# Reading an antibody interface, swap by swap

The starting design is an antibody Fv, a pair of heavy and light variable domains, modelled against a mostly helical surface of a DUF1127 domain-containing protein from Rhodobacterales. All structures and binding outcomes here are computed, not measured.

Target sequence: MAYATDLRSGHHGLISDRVHAVMANFRKAREQRKAYRQTYDELTDLSPRELDDLGICSGQIPFIAREAANLVK

Starting design: VH: QITLKESGPTLVKPTQTLTLTCTVSGFSLTSDDVNWIRQPPGKALEWLGVIYNNDLKSYNAAFMSRLTITKDNSKNQVVLTMNNMDPVDTATYYCARTDAKARPDYFDYWGQGTLVTVSS VL: DIQMTQSPSSLSASVGDRVTITCKASQDILFLLAWYQQKPGKAPKLLIYDASTRATGVPDRFSGSGYGTDFTFTISSLQPEDIATYFCQQYYGKQSTFGQGTKLEIK

Computed backbone of the complex, before any changes:
């Protein structure tokens, strides 16, 4: 359950800064998990030929998925 | 239905080479990966290495100078070779599967393990 | 190498108790952590993967949570058959590493 957008309001923000930080951390973690799994699943669905065309060894797939997750801001 | 079983010598002298075989059933070595992990008595598990379904390998840096993993897909066998054994290498050795669907490298099925003792 | 520090190293509890075990990673590992149960003389059994997902057939009294560096494993109501050592494992790095284990005993 994600409610981060309900807490954004103008310059009344000192109390909401702590709430926004908590919600941003949950949102980031969920988006990182999604990015990891999406990237992992997409790459594992490729044939050996398709992976070779991209210059990817199958053993690299976890590391590429991890990098995708780390790009989430 | 999915099984892995380690076999090989249970006693090795210092400096000798250890060779262990993991025989698998219920999955194909061309579909899934096999890892070797060891557990010294009373200590944490140590990951040794993996052979992937596409024959690529990755080894723990601490062991890579004396460790080789090979496989024969048609015999359902994965072989661990570790050179220059020392008493600190005394441990239970396991082989374990990583499911291709479930990559990253956690281990869903394990062999029963085989204790290898290294002593004079 | 990513170090996994597990606490406590041993624990004694009564049937029906809530049991909590923690693992701390020496660096951010996202959610790439598994929990295993190992009974004496047996191989580890996978209980939890991806920090919080139960493996197939694992009772719902076992759960995991955490993200980044701090992870928690919980048994909500301890049963006699839960006597075992429990380990965490990180698989963020190229070289998987394990916690030293928590030995759980029933009073």
């Amino acid at each position: 359950m994600a409610y981060a957008t309900d807490l954004r309001s103008g310059h009344h923000g000192l109390i909401s800064d702590r709430v926004h930080a908590v919600m941003a951390n949950f949102r980031k973690a969920r988006e990182q998990r999604k990015a990891y799994r999406q990237t992992y699943d997409e790459l594992t669905d490729l044939s050996p030929r398709e992976l070779d065309d991209l210059g990817i060894c199958s053993g690299q797939i976890p590391f590429i998925a991890r990098e995708a997750a780390n790009l989430v801001k | 239905q999915i099984t892995l079983k380690e076999s090989g010598p249970t006693l090795v002298k210092p400096t000798q080479t250890l060779t262990l075989t993991c025989t698998v059933s219920g999955f194909s070595l061309t579909s899934d990966d096999v890892n070797w992990i060891r557990q010294p008595p009373g200590k944490a598990l140590e990951w040794l290495g993996v052979i992937y379904n596409n024959d690529l390998k990755s080894y723990n840096a601490a062991f890579m100078s004396r460790l080789t993993i090979t496989k024969d897909n048609s015999k359902n066998q994965v072989v661990l070779t570790m050179n220059n054994m020392d008493p600190v290498d005394t441990a239970t050795y396991y082989c374990a599967r990583t499911d291709a669907k479930a990559r990253p490298d956690y281990f869903d099925y394990w062999g029963q393990g085989t204790l290898v003792t290294v002593s004079s | 190498d990513i170090q996994m520090t597990q606490s406590p190293s041993s624990l004694s509890a009564s049937v029906g108790d809530r049991v909590t075990i923690t693992c701390k990673a020496s660096q951010d590992i996202l959610f790439l952590l598994a929990w295993y149960q190992q009974k004496p003389g047996k191989a580890p059994k996978l209980l939890i993967y991806d920090a919080s997902t139960r493996a197939t057939g694992v009772p719902d009294r076992f759960s995991g949570s955490g993200y980044g560096t701090d992870f928690t494993f919980t048994i909500s109501s301890l049963q006699p058959e839960d006597i075992a050592t429990y380990f965490c494992q990180q698989y963020y790095g190229k070289q998987s590493t394990f916690g030293q284990g928590t030995k759980l005993e029933i009073k």

Binder residues carry H: or L: for the heavy or light chain, and target residues have no prefix. Numbering runs sequentially along each chain.

On the light chain, L:F31 packs against R33 and Y36, L:L32 also meets Y36, and L:D50 forms a salt bridge with R37. The framework residue L:Y67 reaches A29 and Q32. Farther along the target, L:Y92 engages R66 and N70, while L:K94 rests on F63.

On the heavy chain, H:Y52 lies against G59 and H:L56 against the loop residue C57. CDR-H3 places H:R103 on Y40 and H:P104 on Y36.

Each variant is built from and compared with the baseline, the best design so far.

## 1. F to N at position L:31

Swapping this CDR-L1 phenylalanine for asparagine gives a far poorer predicted binder. The original ring lies against R33 and Y36, both good partners for a flat aromatic surface. With asparagine, no reliable binding pose emerges, plausibly because a small amide cannot replace that packing.

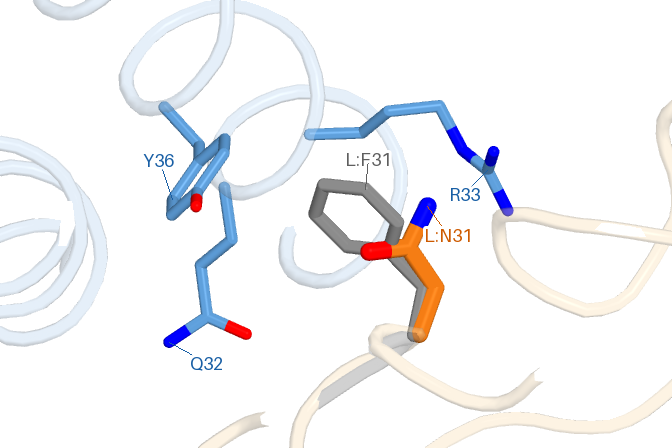
F to N at L:31, overlaid on the earlier pose, with the old side chain gray, the new one orange and target Q32, R33 and Y36 blue. The close-ups each come from a single predicted structure, whose polar contacts are dashed; some don't hold up in repeat predictions, and the text doesn't count them.

## 2. L to M at position L:30

Methionine at the neighboring CDR-L1 position comes out behind in the prediction. The leucine only grazes Q32, R66, A69 and N70, yet the variant cannot be placed with confidence. Both residues are hydrophobic, so leucine's branched shape may matter, though such light contacts do not settle the question.

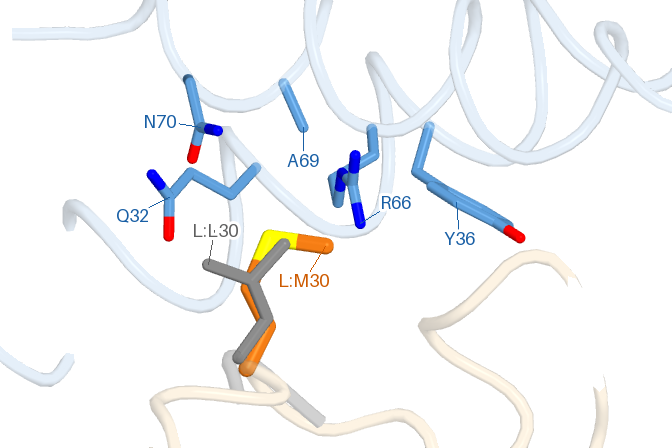
L to M at L:30, with target Q32, Y36, R66, A69 and N70.

## 3. A to I at position H:100 and P to G at position H:104

Together, these CDR-H3 swaps are predicted to improve binding, and both enter the baseline. H:A100 brushes Y40, whereas H:I100 brushes T44. The proline's packing on Y36 gives way to glancing contact between glycine and both Y36 and Y40.

Meanwhile, the backbone hydrogen bond of H:R103 moves from Y40 to Y36. Glycine permits backbone shapes that proline forbids, so the loop may settle more comfortably, but neither swap can be credited alone.

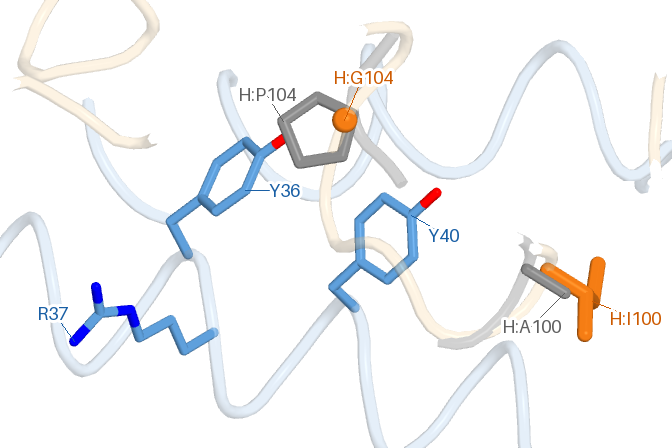
A to I at H:100 and P to G at H:104, with target Y36, R37 and Y40.

## 4. L to F at position L:32

The predicted effect of phenylalanine at this CDR-L1 site is strongly negative. Leucine packs against Y36, and the variant has no dependable pose. Aromatic rings often pair well, but this space may not accommodate one.

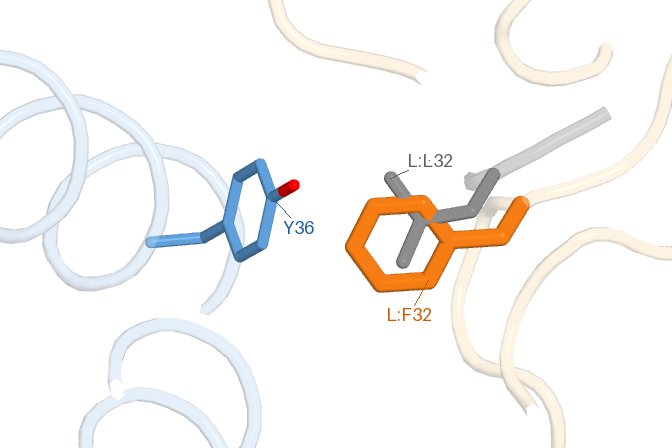
L to F at L:32, beside target Y36.

## 5. L to Q at position L:30

Glutamine is predicted to impair binding severely. The baseline leucine skims Q32, A69 and N70, while the variant's placement is uncertain. Taken with methionine, this suggests a need for a branched, nonpolar side chain, perhaps to support CDR-L1 itself.

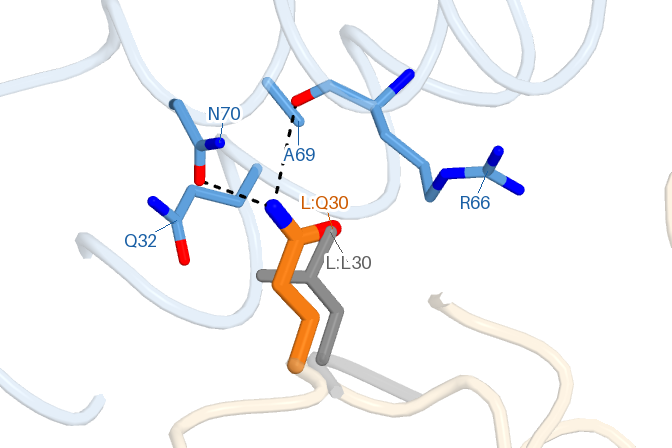
L to Q at L:30, with target Q32, R66, A69 and N70.

## 6. L to R at position L:32

The arginine variant comes out far behind in the prediction. It replaces the leucine on Y36 with a long, charged side chain, and no convincing pose results. As with phenylalanine, a likely explanation is that this site suits something compact and aliphatic.

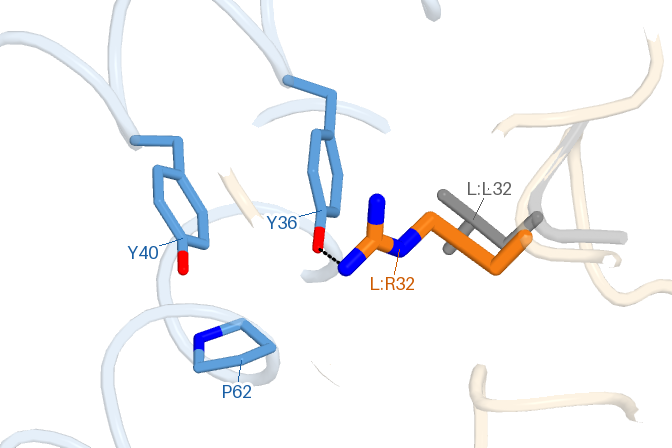
L to R at L:32, with target Y36, Y40 and P62.

## 7. D to W at position H:105

Tryptophan at this CDR-H3 position makes a better predicted binder and is carried forward. The aspartate scarcely reaches P62, whereas tryptophan packs against F63 on a target helix. The gain could reflect the new aromatic contact, the removal of a negative charge, or both.

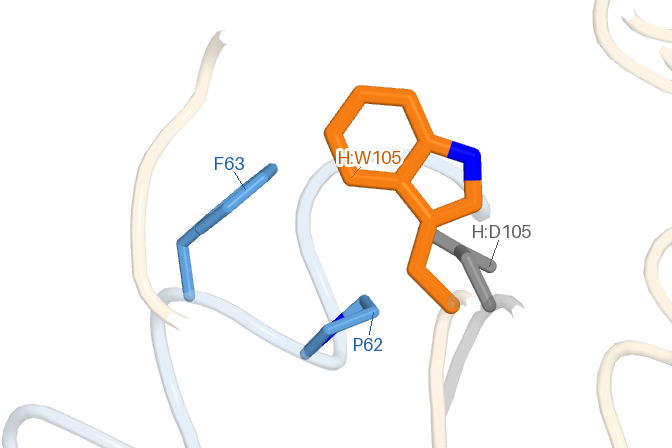
D to W at H:105, with target P62 and F63.

## 8. F to Q at position L:31

This swap is predicted to be strongly deleterious. Glutamine still lies against R33 but loses phenylalanine's packing on Y36. A backbone hydrogen bond appears between H:A102 and Y40, apparently without compensating. Both amides tried here point to the value of a ring that spans R33 and Y36.

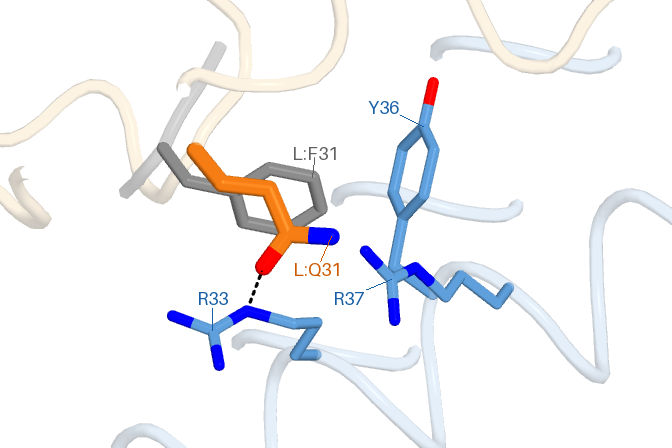
F to Q at L:31, with target R33, Y36 and R37.

## 9. Y to S at position H:52

Serine in this CDR-H2 position yields a poorer predicted binder. Tyrosine covers G59, where the lack of a side chain lets a ring approach the target backbone. Serine makes no lasting contact, and nearby H:N53 loses a hydrogen bond to S58. The ring may therefore help position its neighbor as well.

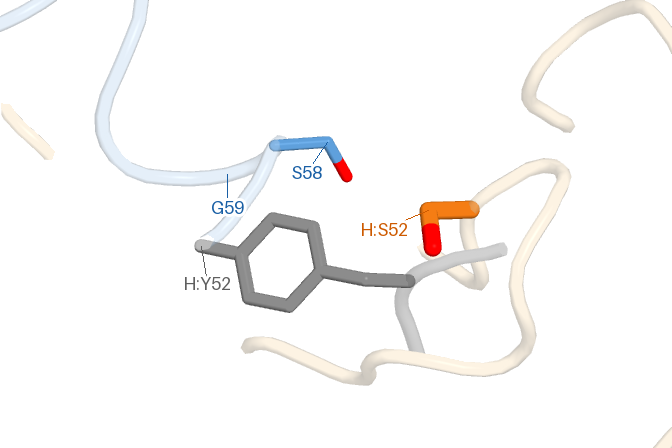
Y to S at H:52, with target S58 and G59.

## 10. Y to W at position L:92

Tryptophan in CDR-L3 is predicted to impair binding sharply. It preserves tyrosine's packing and backbone hydrogen bond with R66, but the hydrogen bond to N70 disappears. The missing hydroxyl is a plausible cause, although the larger ring may also fit less well.

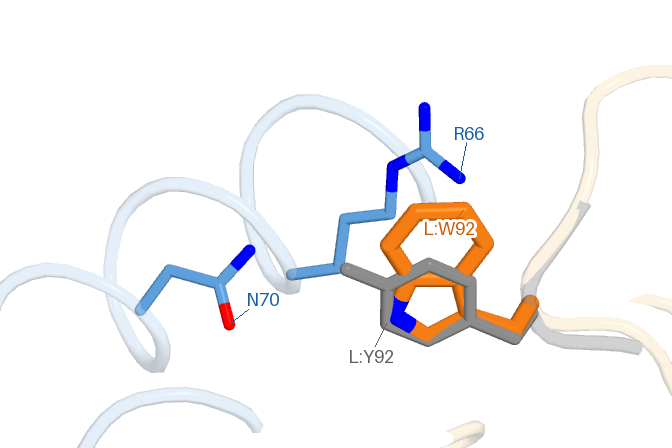
Y to W at L:92, with target R66 and N70.

## 11. W to R at position H:105

Arginine comes out ahead in the prediction and replaces tryptophan in the baseline. It makes only faint contact with F63, where tryptophan packs, so the contacts do not explain the gain. Aromatic packing seems dispensable here, and the progression from aspartate to tryptophan to arginine could instead reflect charge.

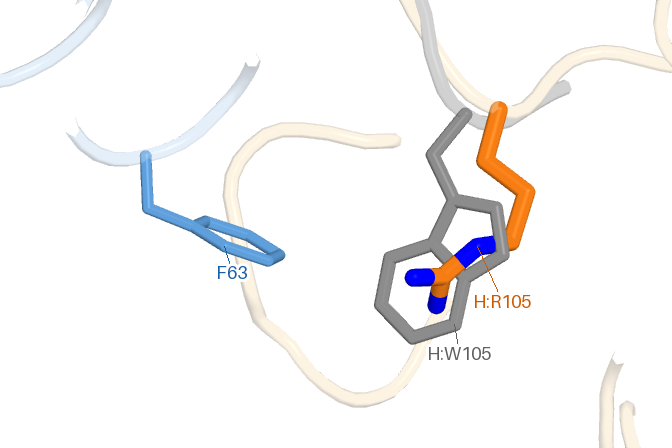
W to R at H:105, beside target F63.

## 12. L to K at position L:32 and G to D at position L:93

This pair makes a far poorer predicted binder. In the baseline, L:L32 rests on Y36, and L:G93 in CDR-L3 lightly touches F63 and R66. The variant offers no trustworthy pose to inspect. Earlier results at L:32 cast suspicion on lysine, but this variant alone cannot separate the two swaps.

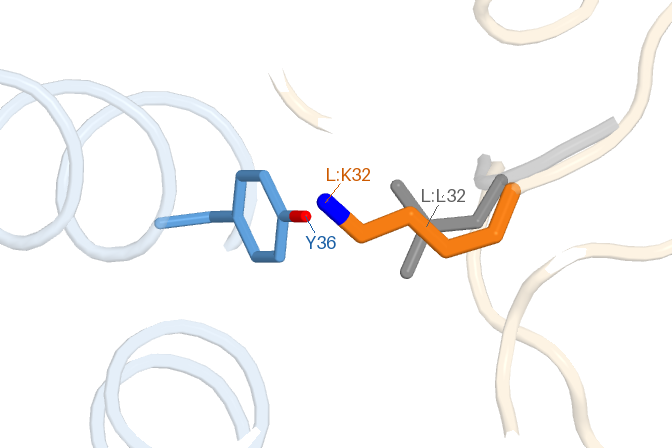
L to K at L:32, overlaid on the earlier pose beside target Y36.

## 13. F to W at position L:31 and S to R at position L:52

The combined predicted effect is strongly negative. Tryptophan retains packing on R33 and Y36 and adds Q32. In CDR-L2, a serine with no steady contact becomes an arginine close to the like-charged R33, and the binding pose shifts. Repulsion, extra ring bulk or both could be responsible.

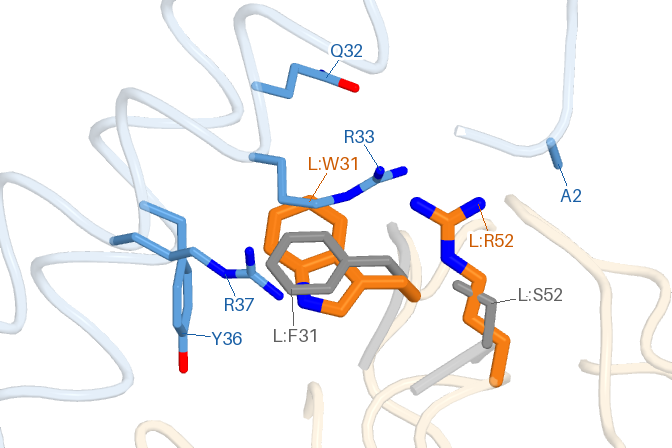
F to W at L:31 and S to R at L:52, with target Q32, R33, Y36 and R37.

## 14. G to D at position L:93

On its own, this swap is predicted to be neutral, so the baseline keeps glycine. Aspartate replaces marginal contacts with a salt bridge to R66, and H:R105 gains packing on P62. The cost of pulling charged groups away from water may offset these additions. The result also points to lysine as the main problem in variant 12.

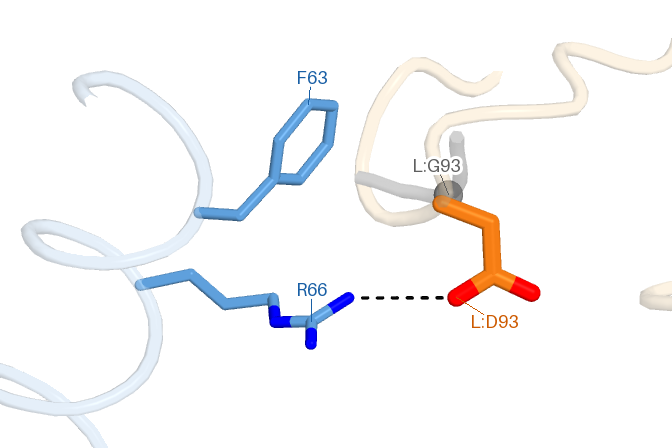
G to D at L:93, with target F63 and R66.

## 15. A to S at position H:102

Serine at this CDR-H3 site comes out about level in the prediction and is not kept. In the current baseline, alanine has a backbone hydrogen bond with Y40, while serine has no persistent target contact. That bond seems to contribute little.

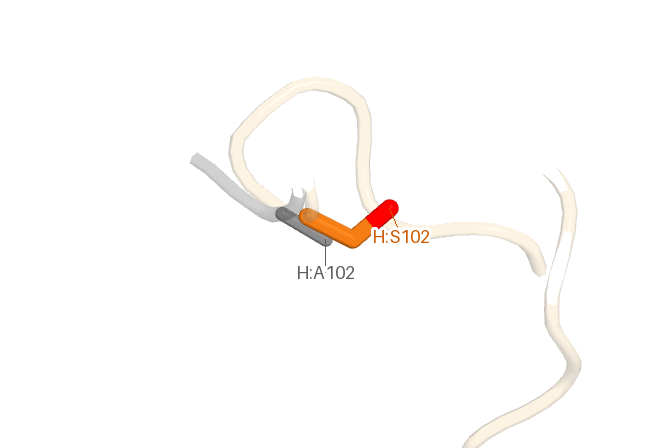
A to S at H:102, with no target residue close enough to be drawn.

## 16. D to E at position L:50

Lengthening this CDR-L2 acid leaves predicted binding essentially unchanged, and aspartate stays. Both residues form the salt bridge with R37, suggesting that either length can reach the flexible arginine. L:F31 also gains packing on R37, with no evident benefit.

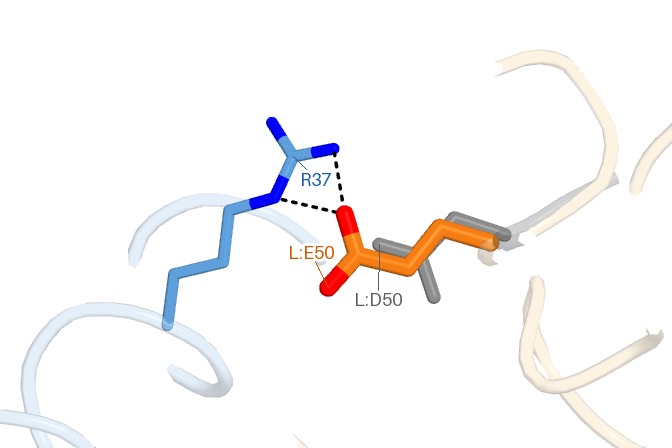
D to E at L:50, beside target R37.

## The final design

The best design is variant 11, a far better predicted binder than the start, with a moderately confident modelled interface. Its changes all lie in CDR-H3: A to I at position H:100, P to G at position H:104 and D to R at position H:105.

Final sequence: VH: QITLKESGPTLVKPTQTLTLTCTVSGFSLTSDDVNWIRQPPGKALEWLGVIYNNDLKSYNAAFMSRLTITKDNSKNQVVLTMNNMDPVDTATYYCARTDIKARGRYFDYWGQGTLVTVSS VL: DIQMTQSPSSLSASVGDRVTITCKASQDILFLLAWYQQKPGKAPKLLIYDASTRATGVPDRFSGSGYGTDFTFTISSLQPEDIATYFCQQYYGKQSTFGQGTKLEIK

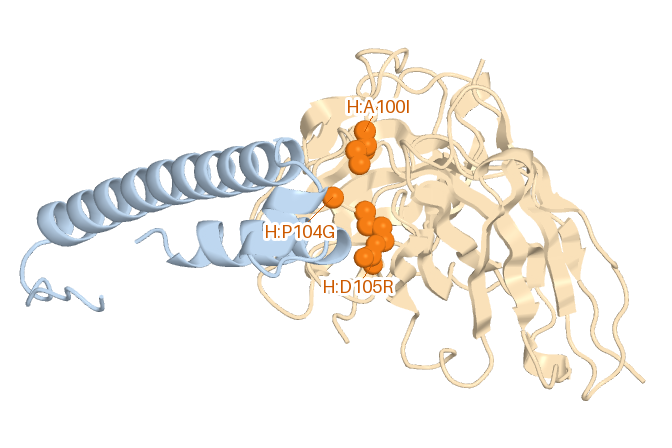
The final complex, with the target pale blue, the binder pale orange and side chains that differ from the start as orange spheres.

## What this target wants

The predictions favor closely fitted nonpolar side chains around the helix bearing R33 and Y36: phenylalanine at L:31, flanked by leucines at L:30 and L:32. They also favor tyrosine at L:92, reaching both R66 and N70, and tyrosine at H:52 over G59. Either acid at L:50 can partner R37. H:L56, L:Y67 and L:K94 keep their contacts, but their preferences are untested.

In CDR-H3, the favored combination is H:I100 with H:G104, plus arginine at H:105. None makes much direct contact in the final model. That falls mostly to H:R103, which packs on Y40 and the like-charged R37, shares a backbone hydrogen bond with Y36 and forms a salt bridge with D41.

The predictions argue against amides at L:31, aromatic or positively charged replacements at L:32, methionine or glutamine at L:30, serine at H:52 and tryptophan at L:92. They also disfavor pairing tryptophan at L:31 with arginine at L:52. Overall, they favor preserving the light chain's fit and adjusting CDR-H3.